Mutating a minibinder against a DUF1491 domain-containing protein

The binder covers a largely hydrophobic surface on its target, a DUF1491 domain-containing protein from Alphaproteobacteria. The target's N-terminal helix runs through this patch, bordered by basic residues on nearby strands and by the C-terminal segment. The 94-residue minibinder meets it mainly with helices 1 and 4.

Target sequence: MSLKAKMIVDIIRWSLERQGIQVYIEHKGDSDAGAIFIKHDKGGGLYDVYHRVNDNNIGKKIQFLKTFKEENLNIFFKKQTDIDGDLWLIEVVSKGFDLHSLFLKQDL

Starting binder: SETRRERRRRVARLAGEIYAELLIELLGLSPRIARRLGRIAERGMRGGPRSIRRAKRELRREAERLGMNPARIVVQDVMFDYAEQQAEEEAAAE

Every structure and binding effect described here comes from computation, and none from measurement. Each candidate is built on the incumbent, the best design so far, and compared with it.

1. V75R replaces a helix 4 valine that rests against target Leu102. The predicted affinity improves on that of the starting design, and this candidate becomes the incumbent. Arg75 keeps the contact and adds a hydrogen bond to the Leu102 backbone, a plausible source of the gain.

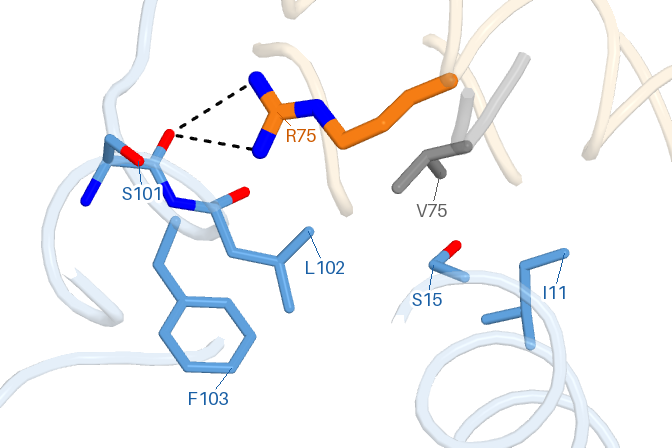
V75R, with the old side chain gray, the new one orange, and target Ile11, Ser15, Ser101, Leu102 and Phe103 blue. The close-ups each come from a single predicted structure, whose polar contacts are dashed; the discussion ignores those that don't recur across predictions.

2. E17R, I18P, N69Y and R72M come together. Binder Glu17 and Ile18 graze the target's N-terminus, Asn69 grazes target Gln106, and Arg72 touches Gln106 while hydrogen-bonding to the target's Leu104 backbone. In the model, the set appears highly detrimental to binding. None of the new residues holds a steady contact. Proline may distort helix 1, and methionine cannot replace arginine's hydrogen bond, but these effects are not separated.

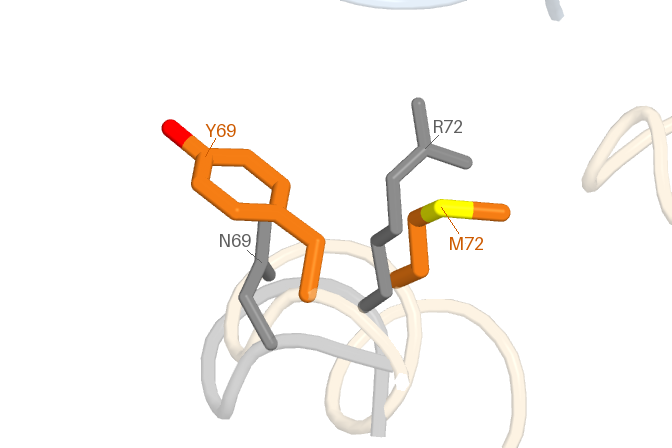
R72M and N69Y, with the old binder superimposed on the new pose.

3. I33V shortens a helix 2 residue that only brushes target Leu108. This mutation is expected to lower affinity sharply. Val33 has no stable target contact, but so small a loss does not explain so large a decline.

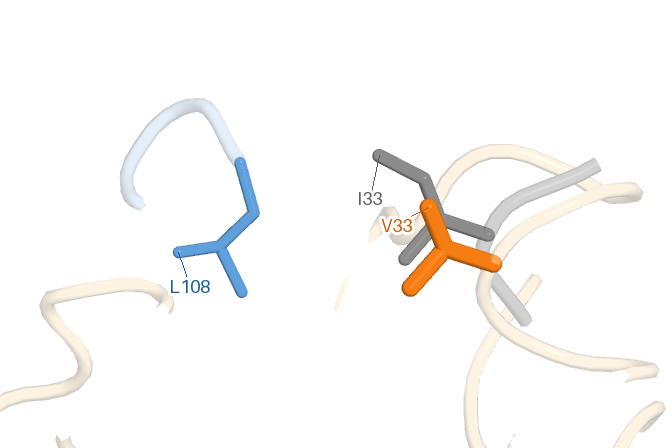
I33V beside target Leu108.

4. L26V, I33T, R72Q and R75V alter residues that meet target Ile11, Leu108, Leu104 with Gln106, and Leu102, respectively. The variant is predicted to be a stronger binder than the incumbent, so all four carry forward, undoing V75R. Binder Val26 lies against target Ile8 and Phe103, Thr33 grazes Leu108, and Val75 meets Ser15 and Leu102. Binder Gln72 hydrogen-bonds to the target backbone at Ser101 and Leu102. No single mutation can take the credit.

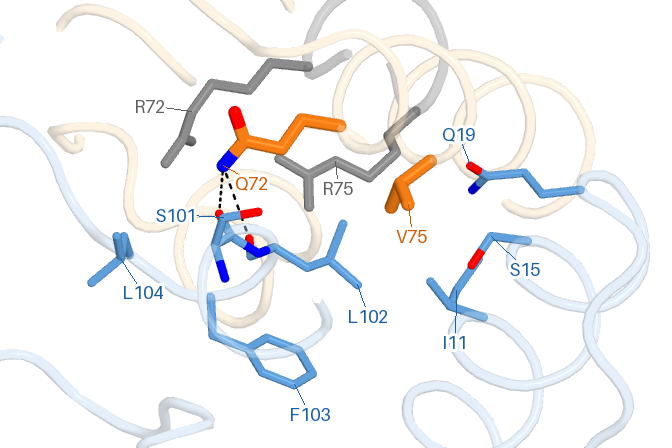
R72Q and R75V among target residues including Ser15, Ser101, Leu102 and Leu104.

5. Q72I replaces the glutamine bonded to the backbone of target Ser101 and Leu102. The takeaway is that predicted binding deteriorates greatly. Ile72 still touches Leu102, but its side chain cannot form hydrogen bonds, which suggests that packing alone is insufficient here.

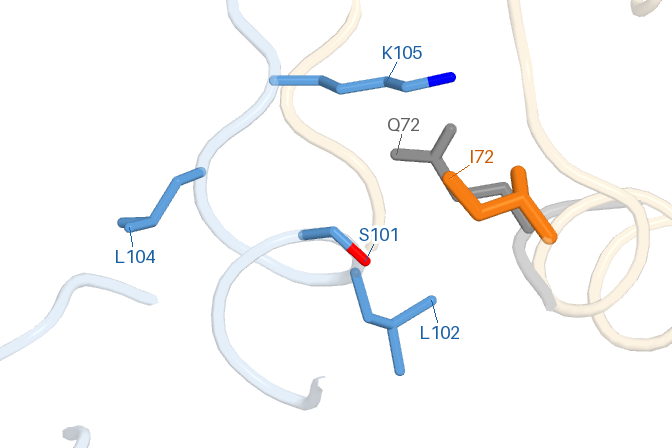
Q72I with target Ser101, Leu102, Leu104 and Lys105.

6. V75A trims the valine lying against target Ser15 and Leu102. As modelled, this variant binds the target about the same, and the incumbent stays. Ala75 scarcely reaches either residue, so the valine's packing probably contributes little.

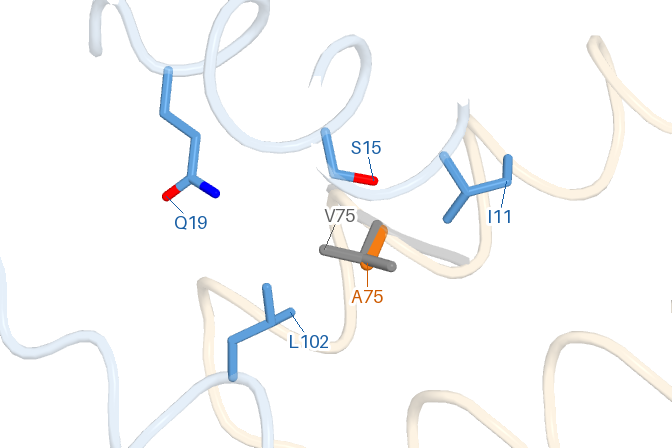
V75A with target Ile11, Ser15, Gln19 and Leu102.

7. M79A shortens a helix 4 methionine that contacts target Ile11. The computed affinity is an improvement over the incumbent, and the mutation is kept. Ala79 only skims Ile11, while binder Val74 gains contact with target Ser15 and binder Asp77 loses its salt bridge to target Arg18. Removing a long, flexible side chain may let the helix settle more comfortably, though the contacts give no clear explanation.

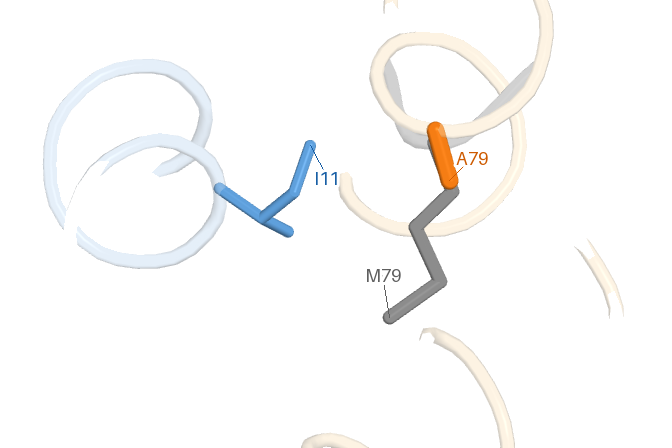
M79A beside target Ile11.

8. Q72Y puts an aromatic ring in place of the amide that bonds to the backbone of target Ser101 and Leu102. It appears detrimental to predicted binding. Tyr72 finds no lasting partner, and nearby binder Ala71 and Val74 lose target Phe97 and Gln19, respectively. The ring probably cannot reproduce glutamine's hydrogen-bonding geometry.

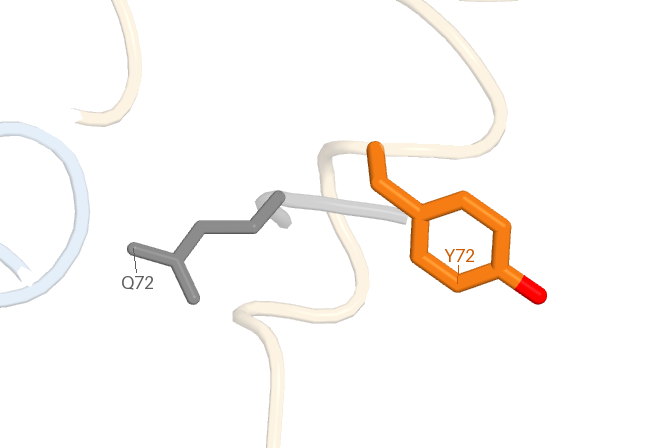
Q72Y, with the old binder overlaid on the new pose.

9. E17Q, L27F, L29F and Q86M are combined. Binder Glu17, Leu29 and Gln86 contact target Met1, Leu108 and Met7, respectively, while Leu27 skims the target's C-terminal segment. These mutations are expected to lower affinity substantially. Gln17 loosens from Met1, Phe27 remains peripheral, Phe29 trades Leu108 for target Gln106, and Met86 retains Met7. The weakened contacts at both ends of the target may contribute, but no cause is isolated.

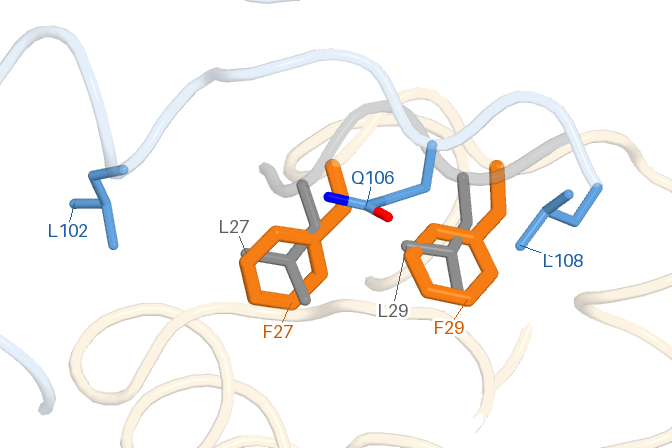
L27F and L29F with target Leu102, Gln106 and Leu108.

10. L22F enlarges a helix 1 leucine nestled among target Leu3, Met7 and Ile11. The variant is predicted to be a weaker binder than the incumbent. Phe22 keeps those partners and adds target Ile8, so lost contacts are not the explanation. A rigid ring may simply fit this aliphatic patch less well.

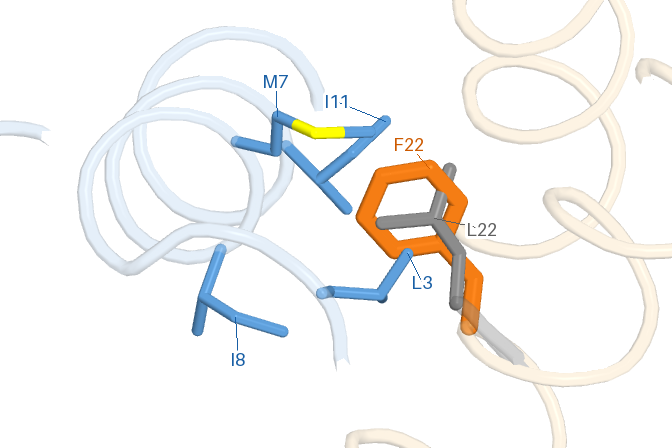
L22F with target Leu3, Met7, Ile8 and Ile11.

11. D77N neutralizes a helix 4 aspartate that now only brushes target Arg18. Here the takeaway is that predicted binding holds steady, and the incumbent remains. Asn77 makes no consistent target contact, suggesting that the charge is dispensable at this stage.

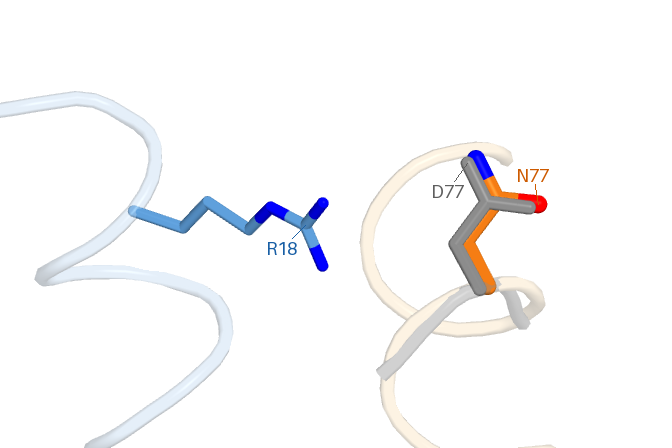
D77N beside target Arg18.

12. Y82W exchanges a helix 4 tyrosine that sits against target Met7, Asp10, Ile11 and Trp14 and hydrogen-bonds to Asp10. By prediction, this variant binds the target far worse. Trp82 retains the hydrophobic partners but loses Asp10. Tyrosine likely suits this mixed site because its ring covers nonpolar surface while its hydroxyl reaches the carboxylate.

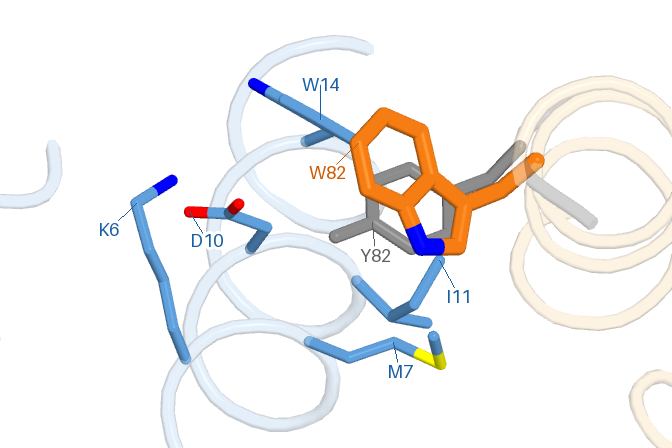
Y82W with target Lys6, Met7, Asp10, Ile11 and Trp14.

13. L27T changes a helix 1 leucine in glancing contact with target Leu102, Phe103 and Lys105. Computed affinity shows no real departure from the incumbent, which is retained. Thr27 also just skims the target, consistent with a minor role at the rim.

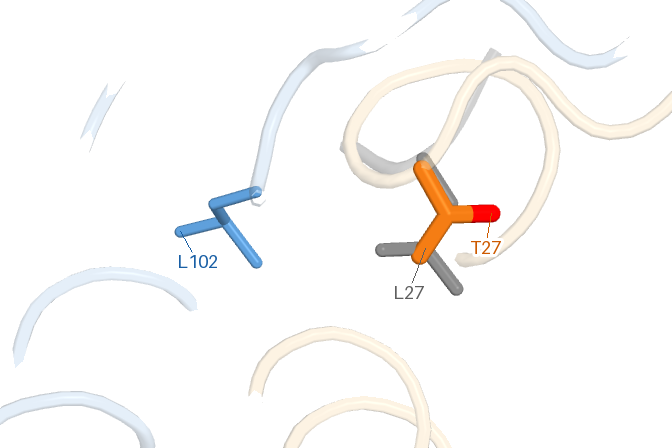
L27T beside target Leu102.

14. L14V, G28A, A71E and Q86F arrive together. Binder Leu14 and Gly28 graze target Met1 and Lys105, while binder Ala71 and Gln86 rest on target Phe97 and Met7. The combination appears detrimental to modelled binding. Val14 loses contact, Ala28 settles against Lys105, and Glu71 and Phe86 keep their partners. A carboxylate beside Phe97 could be costly, although it is not tested alone.

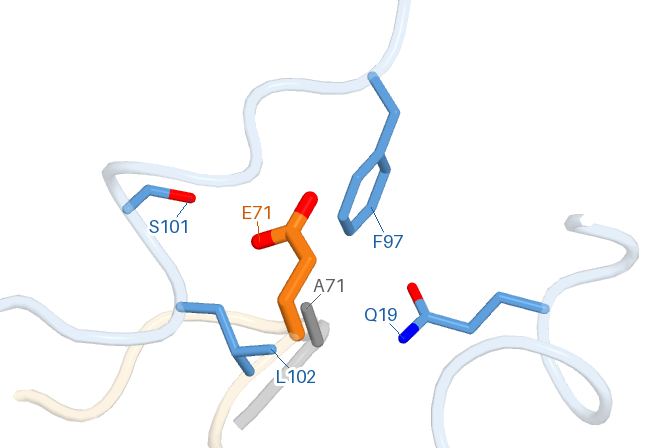
A71E with target Gln19, Phe97, Ser101 and Leu102.

15. L29H alters a loop leucine that leans on target Leu108. The mutation is expected to lower affinity for the target. His29 has no steady partner, and its polar ring is probably a poorer match for the target leucine.

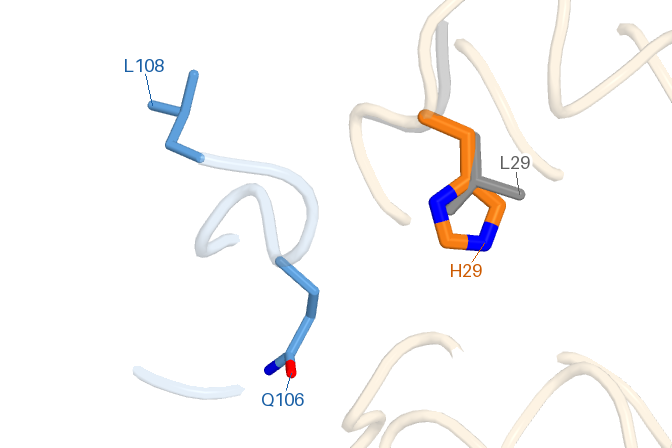
L29H with target Gln106 and Leu108.

16. E21K, L22V, V26L and L29Q span helix 1 and the following loop. The original helix residues together cover target Met1, Leu3, Met7, Ile11 and Ile12, and binder Leu29 meets target Leu108. This variant is computed to be a weaker binder than the incumbent. Lys21 keeps its contacts and Leu26 adds target Ile8, but Val22 loses Met7 and Gln29 shifts to target Gln106. Either loss of hydrophobic packing could contribute.

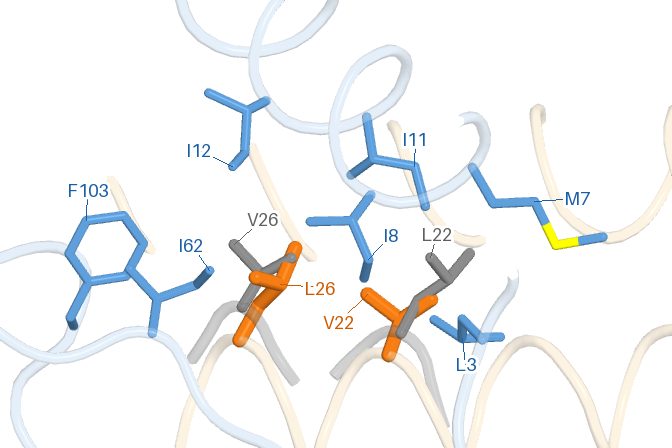
V26L and L22V among target residues including Leu3, Met7, Ile8, Ile11 and Ile12.

17. L22K, V74S, V75W and Q86W affect both interface helices. Binder Leu22 contacts target Leu3, Met7 and Ile11, the valines together cover target Ser15, Arg18 and Gln19, and binder Gln86 meets Met7. The takeaway is that predicted binding deteriorates severely. The binder cannot be placed reliably, so its new contacts are unknown. Burying lysine in a hydrophobic patch is one possible cause.

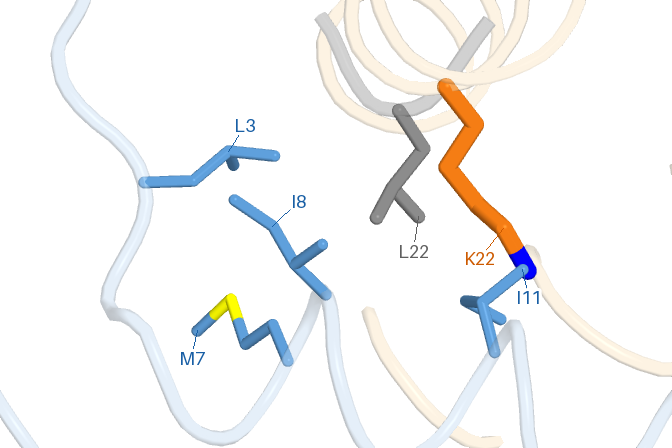
L22K, with the variant superimposed on the earlier design's pose beside target Leu3, Met7, Ile8 and Ile11.

The best design overall is candidate 7, which carries L26V, I33T, R72Q and M79A. It is predicted to bind far better than the starting design, and its interface is modelled with confidence.

Final binder: SETRRERRRRVARLAGEIYAELLIEVLGLSPRTARRLGRIAERGMRGGPRSIRRAKRELRREAERLGMNPAQIVVQDVAFDYAEQQAEEEAAAE

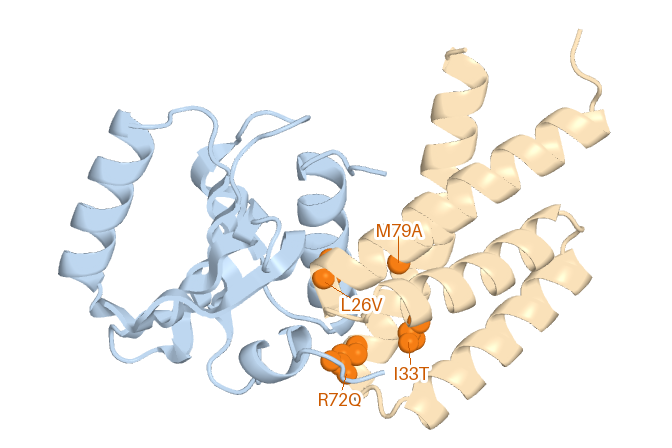
The final complex, with the target pale blue, the binder pale orange, and side chains that differ from the start as orange spheres.

The predictions favor a binder that pairs moderately sized hydrophobic side chains with well-placed hydrogen bonds. Binder Leu22 and Val26 cover the nonpolar face of the target's N-terminal region, Leu29 meets target Leu108, and binder Val74 and Val78 lie over target Ser15 and Arg18. Binder position 72 calls for a donor such as glutamine that reaches the target backbone around Leu102, and position 82 for a tyrosine that reaches target Asp10. Binder Glu25 pairs with target Arg52, although it is never mutated.

Elsewhere on the binder, the predictions prefer alanine to methionine at 79 and tolerate threonine at 27, alanine at 75 and asparagine at 77. Arginine at 75 helps the starting design but is not retried later. The changes to avoid are hydrophobic or aromatic residues at 72, tryptophan at 82, phenylalanine at 22 and histidine at 29. Valine at 33 is also disfavored, for unclear reasons, even though the similarly shaped threonine is part of the best design.